# Mutations in a nanobody modelled against an HTH merR-type domain-containing protein

Target, an HTH merR-type domain-containing protein from Actinomycetes: MKSSTLSVGEVAERFGLATHVLRHWESVGLLKPARAGDRRRYDDNDVYRIAIILRAKEAGLSLDGIREMFQKPREREAILKEHKRELERRIAAAQASLAIVDCALGCEHDDFTQCAHFREAVARAG

Starting nanobody (numbered sequentially, not by an antibody scheme): EVQLVESGGGVVQPGRSLRLSCAASGFFFAFVGMHWVRQAPGKGLEWIGNIKPLRPPNYNPSLKSLVTISRDDSTNTLYLQMNSLRAEDTAIYYCARPKDIFSEDYSPENFYWGKGTLVTVSS

Structure prediction before any mutation:
């Protein structure tokens, strides 16, 4: 529907983006809005694609990873699985760090490195 | 046009709980971070916290134990749950949206603001 196309300014405002972000995404191959003369026009498919890009960035994917998912649809599952493994590694590291901090907080030693509970937590994190 | 409309304010007794709502329109709510800010009488703005898409909320450390921020993207609604209210929690409570979600500049001019809802905590 022709009345559903948006200008770069309208899209930027609705998504809470600066207009240069949309231009950058176009320059790196993530977007290709139609042109009416010199003006960019964003249709419903463009809006949907912008929403996907924002969700993927919130999930921690790089712009390069997002572009490859759009360009290589048969490789999308492999790209997401590798990202999932990376996130799982970060979660495990953070949980190990939290266990060390929790043990140190519960230790009544002035030097918590001498606390038996702390030493056990470090061994379990390892 | 970005519109933010707070509701749920009123007079409450100390020790009670209150949930504020913010109805959002004119933008794609599910894809932008949202903030709560309050202003006590005669005081400056106090940031309460925010909640970005797919992320846990962040809070002002001095208020963290007193408040919970949540969002419902299906109804474009932002929530503020406040517990164990005290007289010093009397304020106008504002819902706010950054003009640019990638900016970390939390200056007031970089936000769209709601009109606010008054919460008065008194016996």
């Amino acid at each position: 529907m022709k009345s559903s196309t948006l200008s770069v300014g309208e899209v930027a405002e609705r998504f809470g983006l600066a207009t240069h972000v949309l231009r950058h995404w176009e320059s790196v191959g993530l977007l290709k809005p139609a042109r009416a003369g010199d003006r960019r026009r964003y249709d419903d498919n463009d809006v949907y694609r912008i929403a996907i890009i924002l969700r993927a960035k919130e999930a921690g994917l790089s712009l390069d990873g997002i572009r490859e998912m759009f360009q290589k649809p048969r490789e999308r599952e492999a790209i997401l699985k590798e990202h999932k493994r990376e996130l799982e590694r970060r979660i495990a590291a953070a949980q190990a760090s939290l266990a060390i901090v929790d043990c140190a907080l519960g230790c009544e030693h002035d030097d918590f490195t001498q606390c038996a509970h702390f030493r056990e937590a470090v061994a379990r994190a390892g | 046009e970005v519109q933010l409309v707070e509701s749920g304010g009123g007079v409450v007794q100390p020790g009670r709980s209150l949930r504020l709502s913010c109805a959002a329109s004119g933008f794609f709510f599910a894809f932008v971070g949202m903030h709560w800010v309050r202003q006590a009488p005669g005081k400056g703005l106090e940031w309460i916290g925010n909640i970005k898409p797919l992320r846990p909320p962040n809070y002002n450390p001095s208020l963290k134990s007193l408040v919970t921020i949540s969002r419902d993207d299906s109804t474009n609604t932002l929530y503020l749950q406040m517990n164990s209210l005290r007289a010093e929690d009397t304020a106008i409570y504002y819902c706010a949206r950054p003009k640019d979600i990638f900016s970390e500049d939390y200056s007031p001019e970089n936000f769209y603001w709601g009109k606010g809802t008054l919460v008065t905590v008194s016996s």

All structures and outcomes below are computed predictions, and none has been confirmed by experiment.

(1) Upon A30G, the complex is predicted to form more readily than with the starting nanobody, the initial reference. Binder residue 30, in CDR1, hydrogen-bonds to target Arg55 through its backbone, and the bond survives removal of the methyl group. Elsewhere, binder Leu54 loses its packing against the same arginine. The contacts do not explain the gain, although glycine may let the loop adopt a less strained conformation. This design becomes the reference.

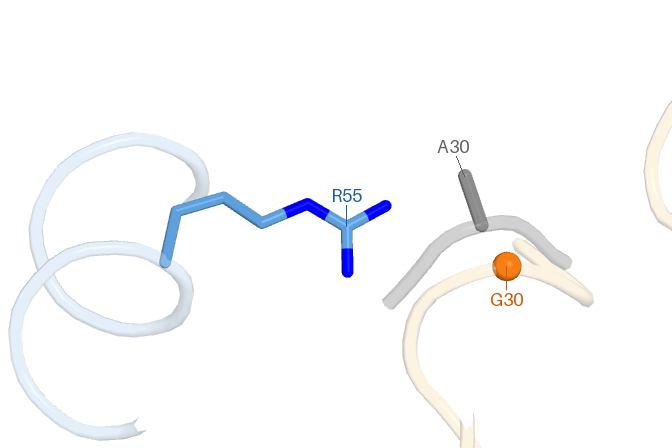
A30G beside target Arg55, with the old side chain in gray, the new residue in orange and the target in blue. These views use one predicted model apiece and draw its polar contacts as dashes; some don't hold up in repeat predictions, and the text doesn't count them.

(2) With G26R+F27M, the binder is expected to bind far more loosely than the reference. In CDR1 of the reference, Gly26 only grazes target Arg14, while Phe27 rests against it. The mutant cannot be placed reliably on the target. Lost flexibility at position 26, a positive charge near Arg14 or removal of the aromatic ring could each contribute. Neither mutation is kept.

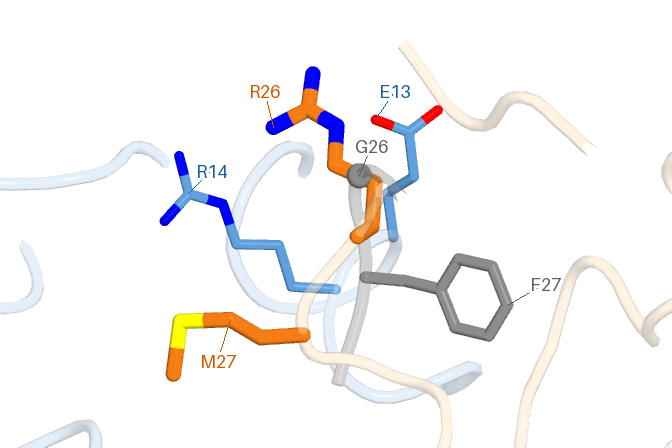
G26R+F27M superimposed on the reference pose, with target Glu13 and Arg14.

(3) If D100N is made, predicted binding falls sharply. Binder Asp100, in CDR3, lies against target Ala18, whereas the asparagine design has no well-defined binding mode. The mutation removes a charge with little change in size, and the contact with alanine does not explain so large a loss in this background. The reference keeps Asp100.

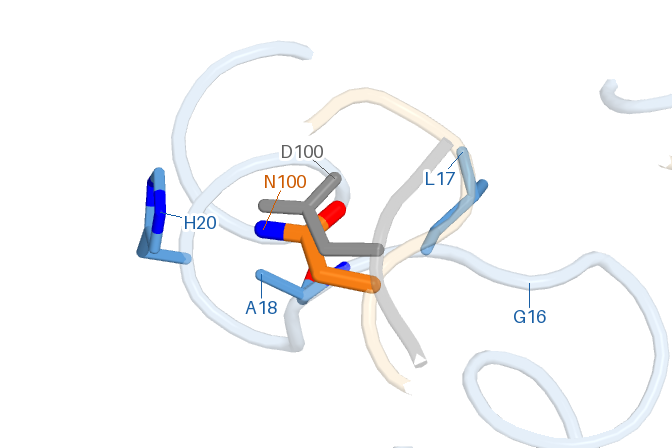
D100N superimposed on the reference pose, with target Gly16, Leu17, Ala18 and His20.

(4) The mutation is R97H, and the modelled hold on the target is much looser. Binder Arg97, in CDR3, donates a hydrogen bond to the backbone of target Glu13. With histidine, the arrangement of the complex is uncertain, plausibly because the shorter side chain cannot reach that backbone. Arg97 is retained.

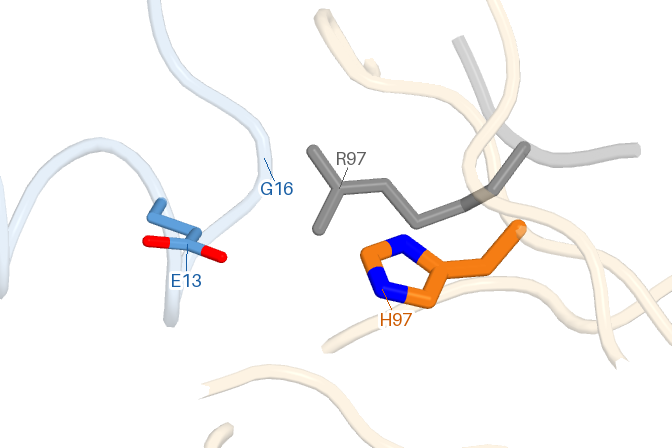
R97H with target Glu13 and Gly16.

(5) Upon F27W+P53K, the complex is predicted to form far less readily. In the reference, binder Phe27 contacts target Arg14, and Pro53 of CDR2 lies at the fringe of target Arg55 and Glu58. No dependable pose emerges for the mutant. Tryptophan may be too bulky, or lysine may loosen CDR2 and bring a like charge near target Arg55, but these effects cannot be separated. The reference is unchanged.

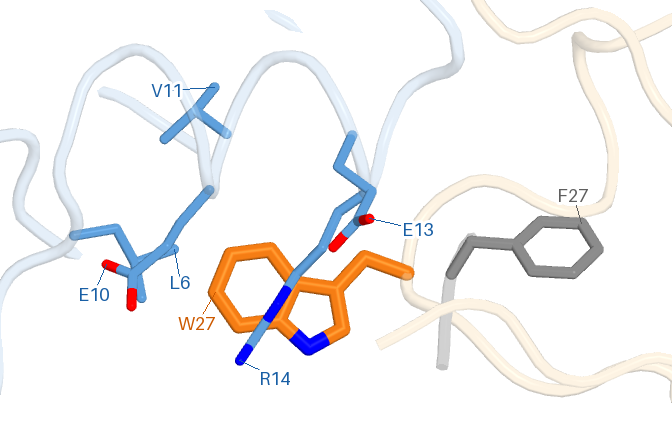
F27W superimposed on the reference pose, with target Leu6, Glu10, Val11, Glu13 and Arg14.

(6) With F28W+D100E, the binder is expected to bind much more loosely. Phe28 of CDR1 makes a backbone-to-backbone hydrogen bond with target Arg14 and nestles among target Arg14, Phe15 and Val47, while binder Asp100 meets target Ala18. Both mutations enlarge the side chain, and the mutant's contacts cannot be assigned with confidence. An indole may overfill the site at position 28, although the glutamate could also be responsible. Both are discarded.

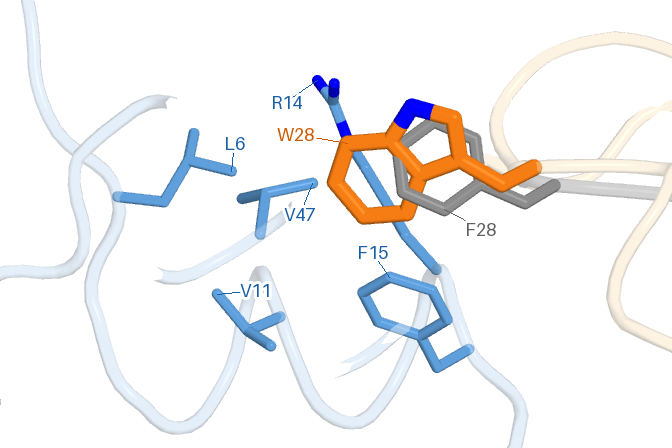
F28W with target Leu6, Val11, Arg14, Phe15 and Val47.

(7) If I101L is made, computed binding drops steeply. Ile101 of CDR3 sits against target Gly16 and Leu17, and its backbone hydrogen-bonds to that of Gly16. Leucine is similar in size and hydrophobicity, yet the design finds no convincing position on the target. This suggests that shape matters: the β-branch of isoleucine may favor the backbone geometry needed for the hydrogen bond. Ile101 stays.

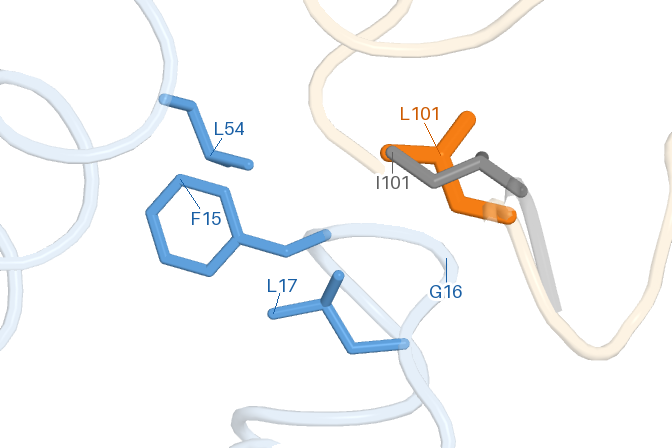
I101L superimposed on the reference pose, with target Phe15, Gly16, Leu17 and Leu54.

(8) The mutations are P53F+I101L, and the predicted hold is far looser. Binder Pro53 only skims target Arg55 and Glu58, whereas binder Ile101 engages target Gly16 and Leu17 closely. The mutant's placement is unresolved. Since I101L alone causes a large loss, this design shows only that phenylalanine at position 53 does not rescue it. Neither mutation is carried forward.

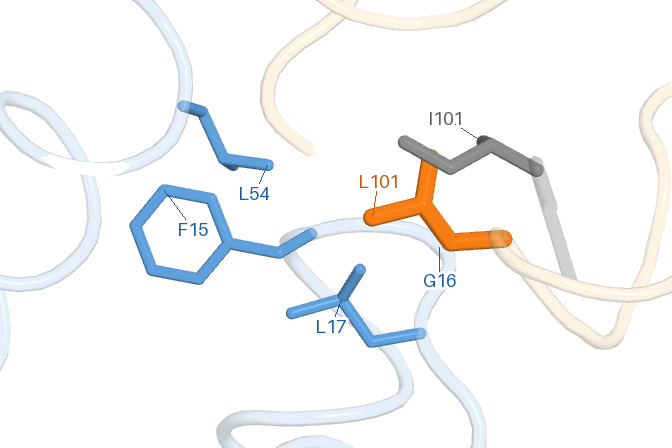
I101L from the double mutant, superimposed on the reference pose, with target Phe15, Gly16, Leu17 and Leu54.

(9) Upon F27P, the modelled complex forms much less readily. The binder loses the ring that lies against target Arg14, and no reliable pose remains. Proline also restricts the backbone beside binder Phe28, possibly disturbing its hydrogen bond to Arg14. Designs 2 and 5 are consistent with a preference for phenylalanine here, although each carries a second mutation. Phe27 is retained.

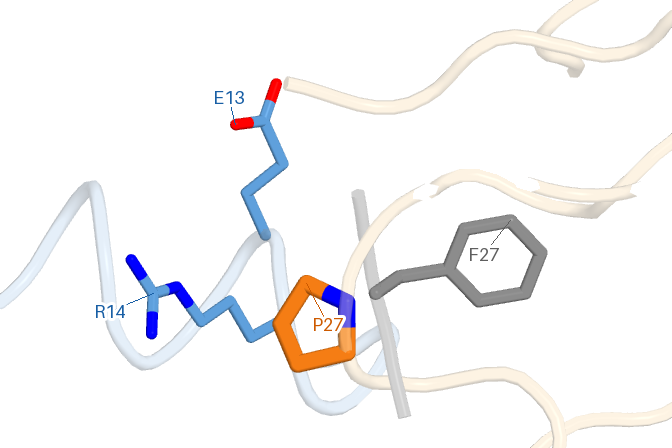
F27P superimposed on the reference pose, with target Glu13 and Arg14.

(10) With V32I, the binder is predicted to bind more tightly. In the reference, Val32 of CDR1 makes only glancing contact with target Phe15 and Gly16, whereas isoleucine packs against Phe15. The extra carbon probably closes a small hydrophobic gap beside the ring while preserving β-branching. This design, A30G+V32I, becomes the reference.

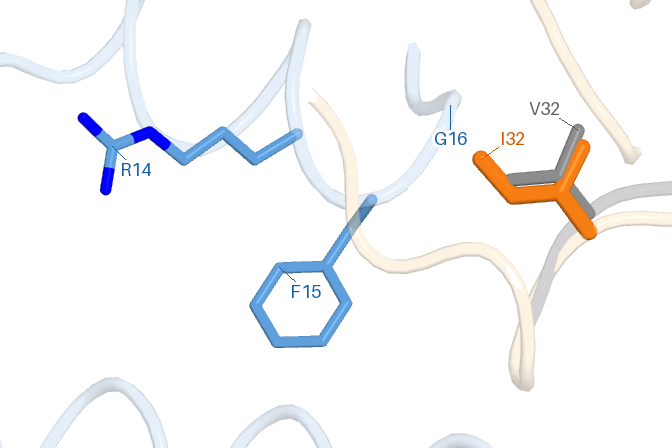
V32I with target Arg14, Phe15 and Gly16.

(11) If F28Y+F31Y is introduced, predicted binding rises. Both CDR1 rings keep their partners. Binder Tyr28 retains the backbone hydrogen bond to target Arg14 and the packing against Arg14, Phe15 and Val47, while binder Tyr31 still covers target Phe15, Ala51, Leu54 and Arg55. In CDR2, binder Arg55 recovers the packing and salt bridge with target Glu58 seen in the starting nanobody. The hydroxyls may suit the polar rim of this hydrophobic patch, and the salt bridge may help, but neither mutation can be credited alone. Both join the reference.

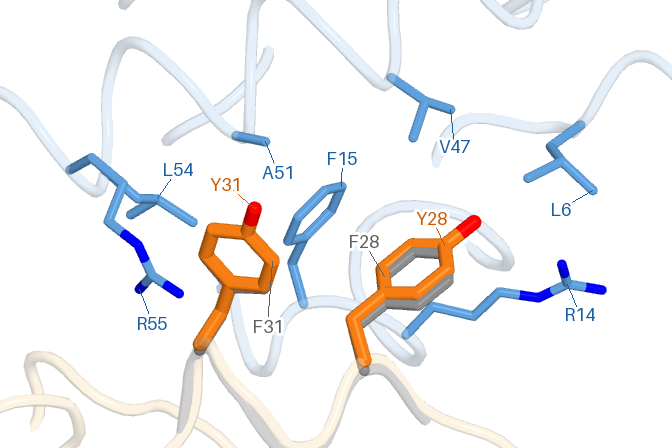
F28Y+F31Y with target Leu6, Arg14, Phe15, Val47, Ala51, Leu54 and Arg55.

(12) The mutation is L54K, and the computed hold is much looser. Binder Leu54, in CDR2, leans on target Arg55 in the current reference, whereas lysine only brushes target Arg55 and Glu58. The neighboring binder Arg55 also loses its packing against Glu58. Charge repulsion from the target arginine, together with lost nonpolar contact, is a likely cause. The leucine is kept.

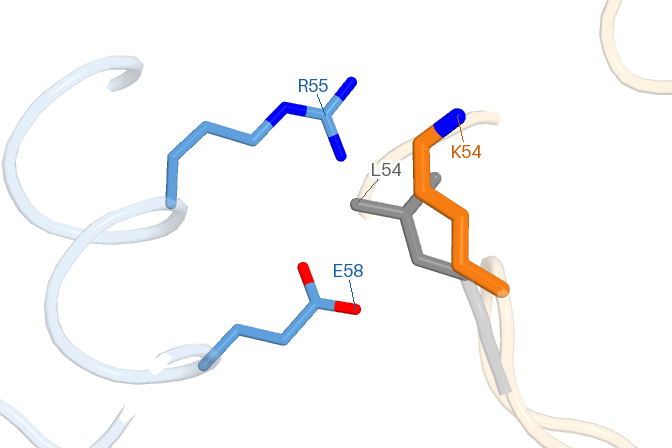
L54K with target Arg55 and Glu58.

(13) Upon D100N in the current reference, the complex is predicted to form about as readily as before. Aspartate and asparagine at this CDR3 position both make marginal contact with target Gly16 and Ala18. The same mutation is very costly in design 3, where the aspartate being replaced packs against Ala18. Its effect therefore appears to depend on the rest of the binder, with no fixed need for a negative charge. The reference keeps Asp100.

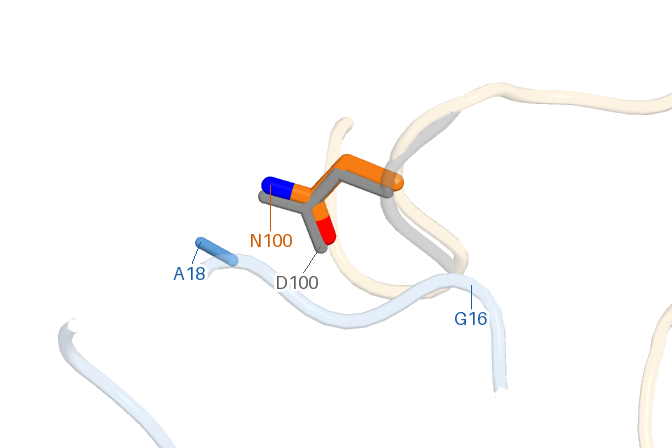
D100N with target Gly16 and Ala18.

(14) With F102P, the binder is expected to bind far more loosely. Phe102 of CDR3 spans target Leu17, Val21 and Lys57, whose aliphatic portions suit a large nonpolar ring. The proline design yields no trustworthy model of the complex. Proline probably leaves this surface uncovered and may distort the backbone next to binder Ile101. Phe102 is retained.

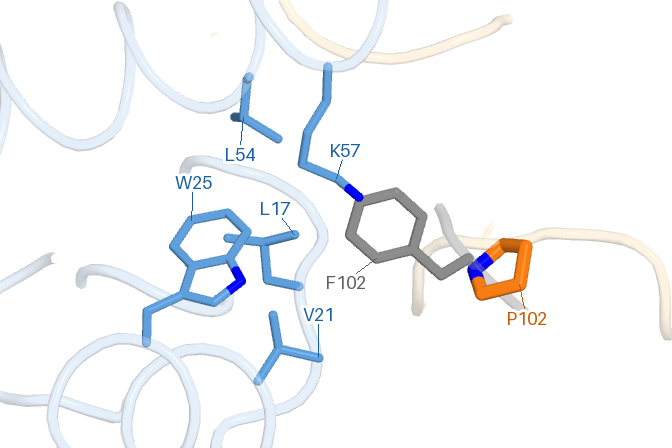
F102P with target Leu17, Val21, Trp25, Leu54 and Lys57.

(15) If K99Y is made, modelled binding decreases greatly. Lys99 of CDR3 scarcely reaches target Gly16 and Leu17, yet with tyrosine the binder's position becomes uncertain. Such light contacts do not account for the loss, which may instead reflect an altered CDR3 conformation. The mutation is not kept.

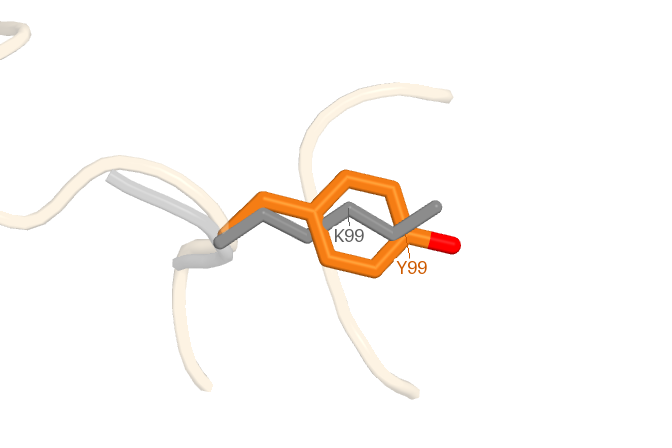
K99Y superimposed on the reference pose, with no target residue near enough to be drawn.

The best design overall is design 11, which carries F28Y+A30G+F31Y+V32I. It is predicted to bind far better than the starting nanobody, and its interface is modelled with confidence.

Final sequence: EVQLVESGGGVVQPGRSLRLSCAASGFYFGYIGMHWVRQAPGKGLEWIGNIKPLRPPNYNPSLKSLVTISRDDSTNTLYLQMNSLRAEDTAIYYCARPKDIFSEDYSPENFYWGKGTLVTVSS

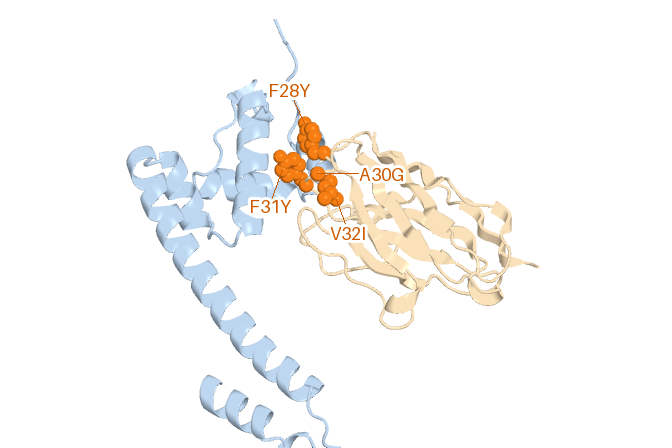
The final complex, with the target in pale blue, the binder in pale orange and the side chains that differ from the start as orange spheres.

The predictions favor a binder whose CDR1 surrounds target Arg14 and Phe15 with closely fitting side chains: phenylalanine at 27, tyrosines at 28 and 31 (tested only as a pair) and isoleucine at 32. Glycine is preferred to alanine at 30, where the backbone makes the contact. In CDR3, the favored residues are a long hydrogen-bond donor, Arg97, directed at the backbone of target Glu13, a β-branched Ile101 along target Gly16 and Leu17, and an aromatic Phe102 over target Leu17, Val21 and Lys57. In CDR2, nonpolar binder Leu54 meets target Arg55, and positively charged binder Arg55 pairs with target Glu58. That binder arginine is not tested by mutation, nor are binder Val2 and Tyr112, which contact target Glu13.

The predictions disfavor proline at binder positions 27 and 102, lysine at 54, histidine at 97, tyrosine at 99 and even leucine at 101. Tryptophan at 27 or 28 and replacements at 26 or 53 are suspect, although they appear only in double mutants, and tolerance of asparagine at 100 depends on the background. The predicted gains all come from small adjustments to CDR1 that preserve its aromatic packing and backbone hydrogen bonds.